Scientist: This site on bmoB, the glycine betaine monooxygenase reductase subunit of Chromohalobacter israelensis, mixes charged side chains, nonpolar patches and exposed backbone. How can a nanobody displace the water there and still satisfy the polar groups?

The target sequence: MTQNFFNPVTTQTWTNGRHNVRCVKVIQETWDVRTFCFMADQPVLFFFKPGQFVTLELEIDGEAVMRSYTISSSPSVPYSFSITVKRLPDGRVSNWLHENLQVGSELVVHGPVGDFNVIDYPADKVLMLSGGVGVTPLMSMTRWFFDTNANVDLQFVHSARTPRDIIFHRELEHIFSRIPDFRLHIVCERGDESGEPWAGFRGYLAQAMLELMVPDYLEREIFCCGPTPYMKAVKQVLKSNGFDMSHYHEESFGATPADVRADVEELAEQAEAEMEAVDTADMLQVEFSNSGKSIRIMPEETVHAAAAKLGLHIPKACGMGICGTCKVKKLAGEVTMEHNGGITEEDEADGYILSCCSTPKSHVAIEF

The starting nanobody: EVQLVESGGRLVRTGGSLRLSCAASGFTFDYYSMSWFRQAPGKEREVVADINWEGGYTWHADFVKGRFTISRDNAKNTVYLQMNSLKPEDTAVYYCAREESEHFGEYDHWGQGTQVTVSS

Colleague: All the structures and binding effects we discuss are computed, not measured. Numbering is sequential along each chain, without an antibody scheme. Each trial makes swaps in the best nanobody so far, the parent sequence.

Scientist: What about Ile51 to Tyr in CDR2 and Tyr107 to Leu in CDR3? The old residues only graze target Pro229 and Thr228, respectively.

Colleague: The pair is expected to reduce affinity greatly. No reliable pose emerges, so contacts cannot explain why.

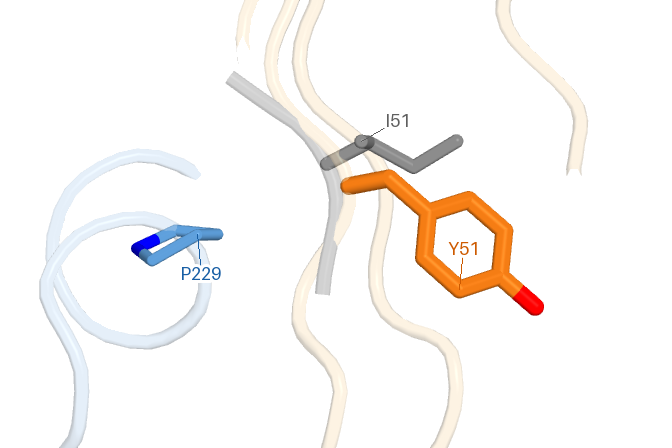
Ile51 to Tyr near target Pro229, with the old side chain gray, the new one orange and target residues blue. The close-ups each come from a single predicted structure, whose polar contacts are dashed; the discussion ignores those that don't recur across predictions.

Scientist: And Phe27 to Val in CDR1, with Glu106 to Tyr in CDR3? Phe27 brushes target Asp90, while Glu106 rests against target Phe253.

Colleague: Predicted affinity is essentially unchanged, and the parent sequence stays. Val27 has no steady partner and Tyr106 just reaches target Gly254, so the ring seems to add little.

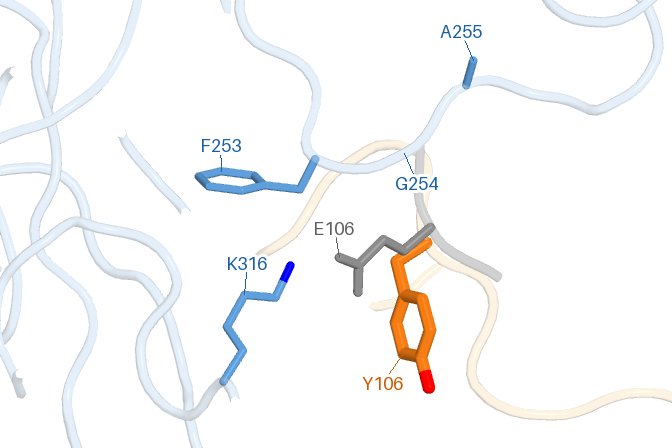
Glu106 to Tyr beside target Phe253, Gly254 and Ala255.

Scientist: Take Gly55 to Ser in CDR2 and Glu100 to Asp in CDR3. Gly55 has no stable contact, and Glu100 forms a salt bridge with target Arg67.

Colleague: This is expected to reduce affinity slightly. Asp100 keeps the bridge and Ser55 finds no partner, leaving no evident cause.

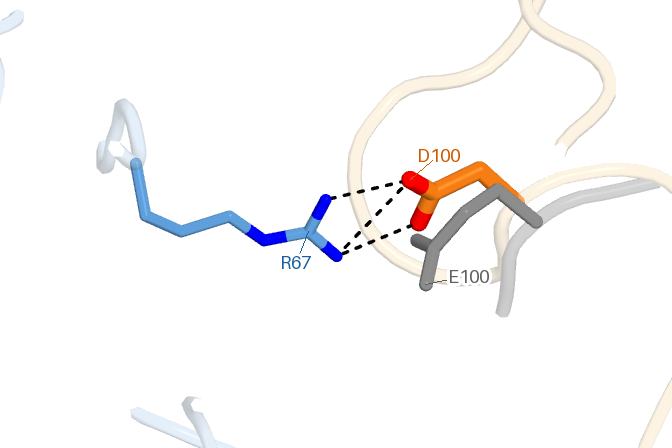
Glu100 to Asp beside target Arg67.

Scientist: Suppose Glu100 to Asp comes with Glu106 to Gln, changing the residues facing target Arg67 and Phe253.

Colleague: That combination is expected to enhance affinity and becomes the parent sequence. Asp100 holds the salt bridge, while Gln106 lies against target Phe253 and hydrogen-bonds to its backbone. An amide can donate a hydrogen bond where a carboxylate cannot, which may help, though neither swap is tested alone.

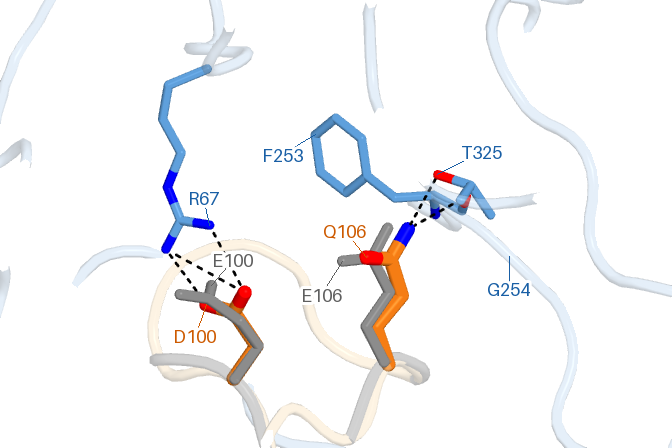
Glu106 to Gln and Glu100 to Asp with target Arg67, Phe253 and Gly254, the old binder overlaid on the new pose.

Scientist: How about Tyr32 to His in CDR1 and Trp59 to Tyr in CDR2? Tyr32 touches and hydrogen-bonds to target Asp90, and Trp59 leans on target Lys232.

Colleague: Affinity is expected to hold about level, so neither is kept. His32 only skims the aspartate, but Tyr59 still meets the lysine. Either aromatic ring can plausibly cover lysine's hydrocarbon stem.

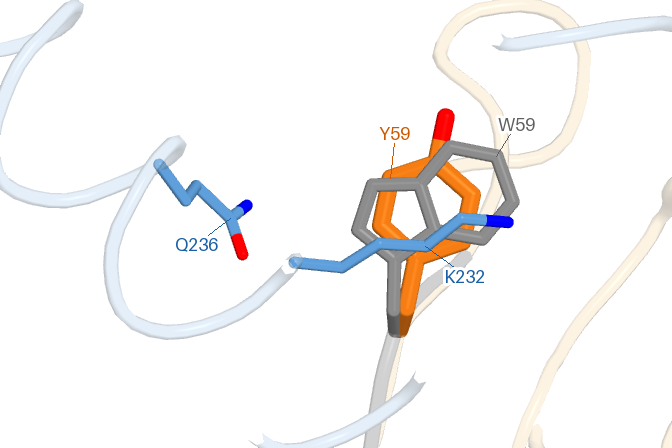
Trp59 to Tyr near target Lys232 and Gln236.

Scientist: Consider Trp59 to Ile, Phe104 to Leu and Gln106 to Thr. Besides the contacts with target Lys232 and Phe253, this involves the CDR3 phenyl ring nestled against target Val133, Cys225, Gly226 and Pro227.

Colleague: Together they are expected to reduce affinity sharply. Ile59 meets target Lys232 and Ala233, but Leu104 loses target Val133 and Cys225, and Thr106 lacks the backbone hydrogen bond. Leucine may underfill that pocket, although the three effects cannot be separated.

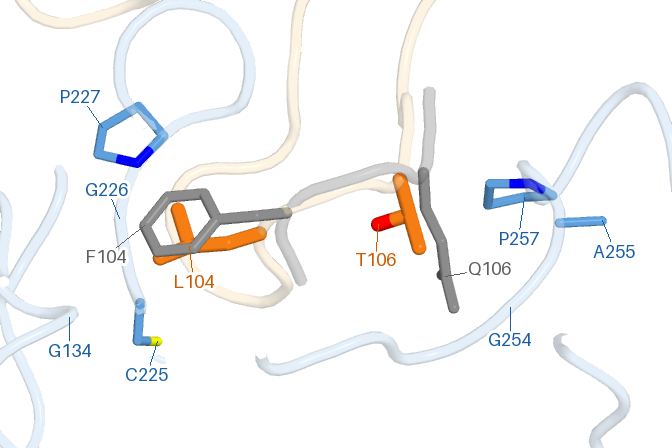
Phe104 to Leu and Gln106 to Thr with target Cys225, Gly226, Pro227 and Gly254.

Scientist: What of Asn52 to Ser, Glu54 to Asp and Gly55 to Thr in CDR2, plus Gln106 to Glu? Asn52 sits on target Pro229, Glu54 pairs with target Arg161 and Arg190, Gly55 is free, and Gln106 bonds to target Phe253.

Colleague: All four carry forward, since the set is expected to enhance affinity slightly. Ser52 stays on the proline, Thr55 is unpartnered, and Glu106 rests on target Gly254. The shorter Asp54 keeps the bridge to target Arg190 and hydrogen-bonds to target Tyr204, perhaps offsetting the bonds given up.

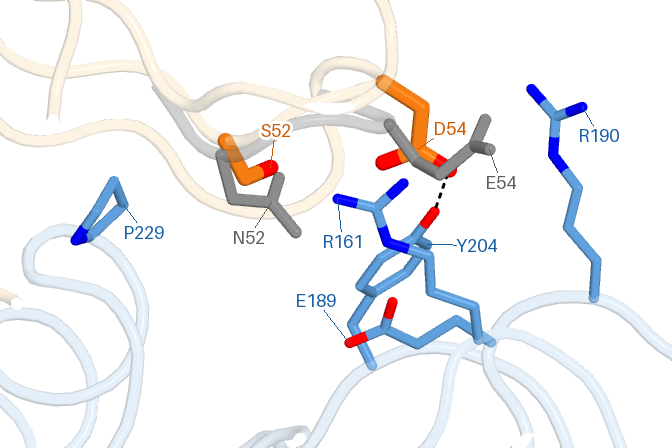
Glu54 to Asp and Asn52 to Ser with target Arg161, Arg190, Tyr204 and Pro229.

Scientist: And Tyr31 to Trp in CDR1, with Tyr57 to Leu in CDR2? Tyr31 touches target Pro89, and its backbone bonds to target Arg161. Tyr57 spans target Tyr204, Leu205, Pro229, Tyr230 and Ala233, hydrogen-bonding to that leucine's backbone.

Colleague: A large reduction in affinity is expected. The new tryptophan reaches target Trp31, Lys86 and Arg161, but Leu57 retains only target Tyr204 and Ala233. Losing the broad ring and hydroxyl of binder Tyr57 is a plausible cause, though either swap could contribute.

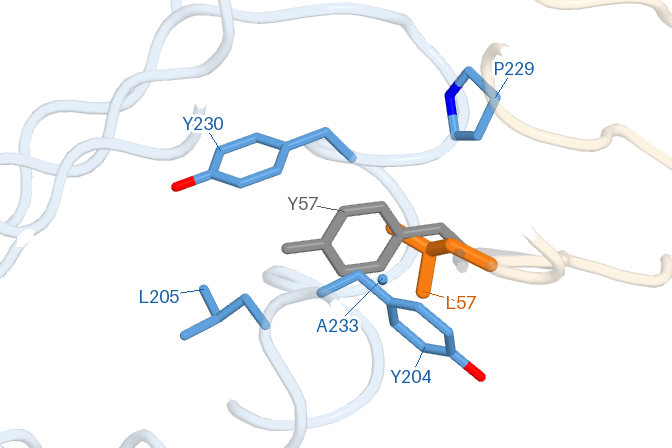
Tyr57 to Leu among target Tyr204, Leu205, Pro229, Tyr230 and Ala233, the old binder overlaid on the new pose.

Scientist: What happens with Tyr32 to Ala and Trp59 to Asp, where the old rings meet target Asp90 and Lys232?

Colleague: They are expected to reduce affinity substantially, and the pose shifts. Ala32 loses contact, while Asp59 touches target Pro229 and Lys232 without forming a salt bridge. A nearby opposite charge apparently cannot make up for removing two aromatic surfaces.

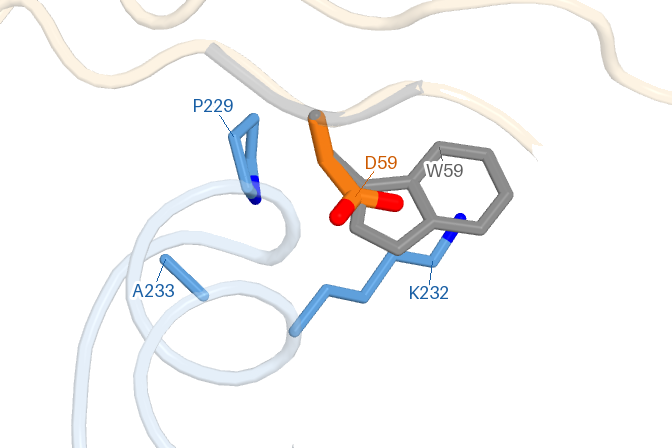
Trp59 to Asp near target Pro229, Lys232 and Ala233, the old binder overlaid on the new pose.

Scientist: Then Thr55 to Ser and Tyr107 to Phe? Thr55 has no steady partner, and Tyr107 grazes target Thr228.

Colleague: These swaps are expected to enhance affinity, and both join the parent sequence. Neither new residue contacts the target consistently, and binder Asp54 now sits near the like-charged target Glu189. The contacts do not explain the gain.

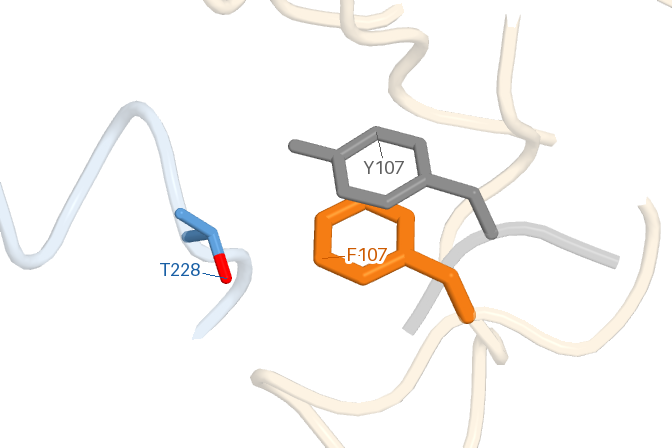
Tyr107 to Phe near target Thr228.

Scientist: How do Phe27 to Arg, Trp53 to Tyr and Ser101 to Ala fare, one in each CDR? Phe27 now rests on target Asp90, and Ser101 on target Leu88. Trp53 lies against target Arg161 and Arg190 and hydrogen-bonds to target Glu189.

Colleague: A slight enhancement of affinity is expected, so they are kept. Tyr53 and Ala101 preserve those contacts; like tryptophan, tyrosine offers a ring for arginines and a donor for glutamate. Arg27 has no steady partner, but neighboring binder Thr28 gains target Pro89 and a hydrogen bond to target Asp90. That may compensate for binder Asp54 losing its salt bridge.

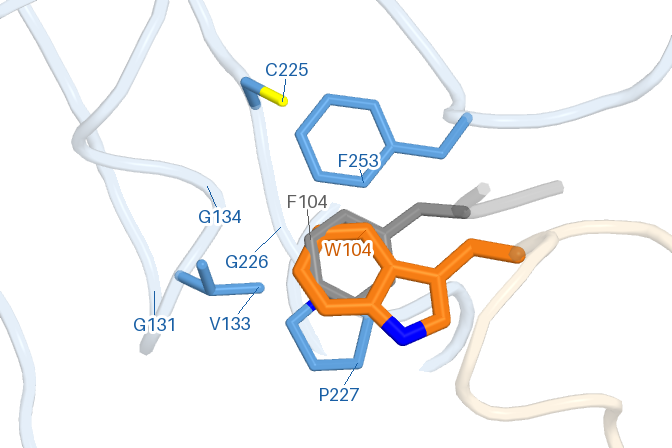
Phe104 to Trp, a swap from a separate trial, among target Val133, Gly134, Cys225, Gly226, Pro227 and Phe253.

Scientist: Step back to the trial just before those three swaps, made on the parent sequence without them: Asp30 to Trp in CDR1 and Phe104 to Trp. The Asp30 backbone bonds to target Arg161, and Phe104 occupies the pocket by target Val133 and Cys225.

Colleague: That pair is expected to reduce affinity greatly and is not kept. Trp30 merely brushes the arginine. Trp104 adds target Gly134 and Phe253, yet other binder residues lose contacts with target Asp90 and Arg190. The added bulk at either position may disturb how the loops sit.

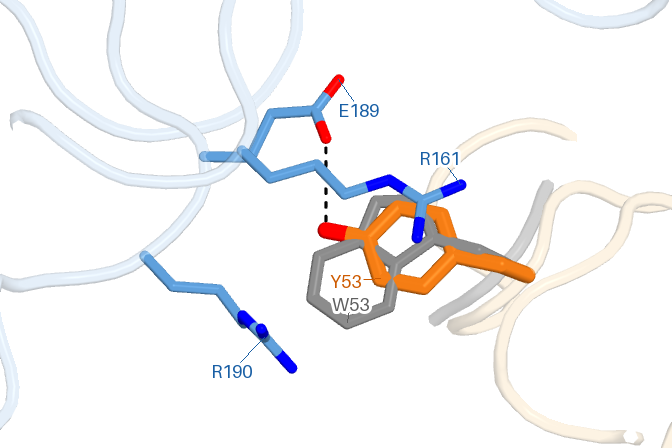
Trp53 to Tyr, from the three-swap trial, with target Arg161, Glu189 and Arg190.

Scientist: With Arg27, Tyr53 and Ala101 in place, what about Glu102 to Trp and Phe104 to Asn in CDR3? Glu102 touches target Leu88 and hydrogen-bonds to target Tyr69, while Phe104 fills its pocket.

Colleague: These are expected to reduce affinity severely. Trp102 spreads over target residues including Tyr69, Lys86, Leu88 and Val133. Asn104 bonds to the backbone of target Gly226 and touches target Met231, but the ring's packing is gone. A small polar group probably suits that pocket poorly, though the tryptophan may also cost something.

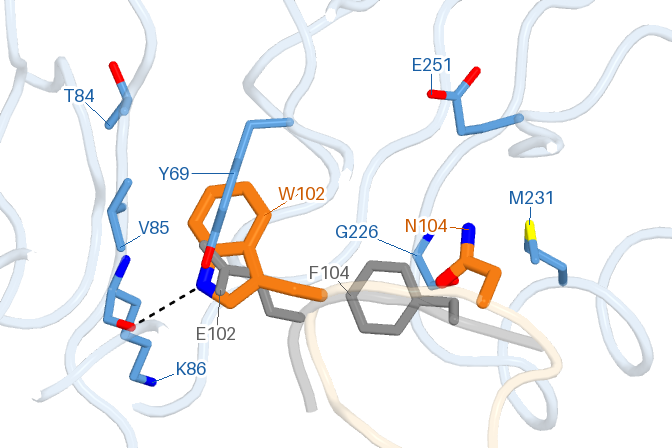
Glu102 to Trp and Phe104 to Asn with target Tyr69, Lys86, Gly226 and Met231.

Scientist: And Ile51 to Trp alone? The isoleucine only just reaches target Pro229.

Colleague: By itself it is expected to reduce affinity greatly. The pose moves, Trp51 skims target Glu189, Tyr204 and Pro229, and binder Thr28 loses its contacts. This position usually faces into the nanobody fold, so a large ring may distort CDR2, which would also fit the tyrosine trial.

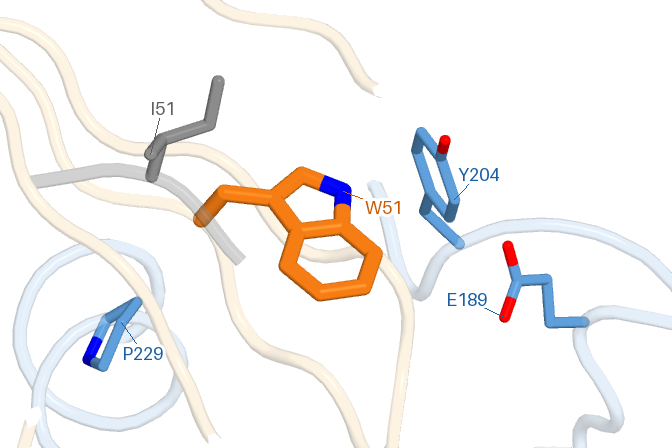
Ile51 to Trp near target Glu189, Tyr204 and Pro229.

Scientist: Which design comes out best overall?

Colleague: The one carrying Phe27 to Arg, Asn52 to Ser, Trp53 to Tyr, Glu54 to Asp, Gly55 to Ser, Glu100 to Asp, Ser101 to Ala and Tyr107 to Phe. Together these are expected to enhance affinity greatly over the start, with a confidently modelled interface.

Its sequence: EVQLVESGGRLVRTGGSLRLSCAASGRTFDYYSMSWFRQAPGKEREVVADISYDSGYTWHADFVKGRFTISRDNAKNTVYLQMNSLKPEDTAVYYCAREDAEHFGEFDHWGQGTQVTVSS

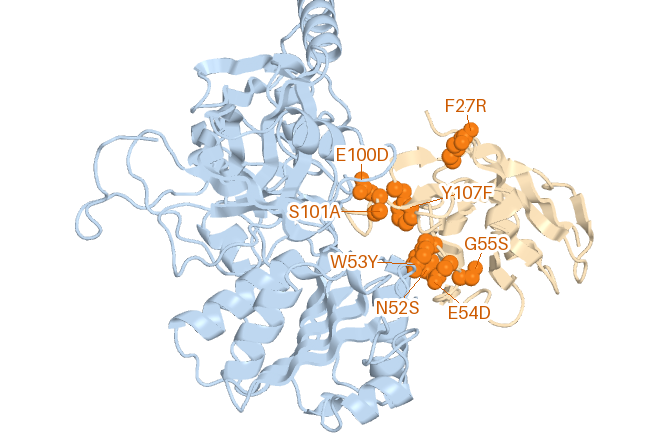
The final complex, with the target pale blue, the binder pale orange and side chains that differ from the start as orange spheres.

Scientist: So what does this target want from a binder?

Colleague: The predictions favor well-fitted aromatics: Phe104 in the pocket by target Val133 and Cys225, Tyr57 across target Tyr204 and Pro229, a hydrogen-bonding ring at 53 beside target Arg161 and Glu189, and a ring at 59 on target Lys232. Around these, they retain charge pairs between binder Asp100, Asp50 and Arg98 and target Arg67, Lys232 and Asp90, respectively. Binder Glu99, Glu102 and His103 supply hydrogen bonds to target Thr228, Tyr69 and Arg67.

They disfavor large rings at binder position 51, and designs that replace Phe104 or remove the rings at 57 or 59, although those three positions change only alongside others. In these predictions, extra contacts from a bigger side chain do not by themselves make a better design.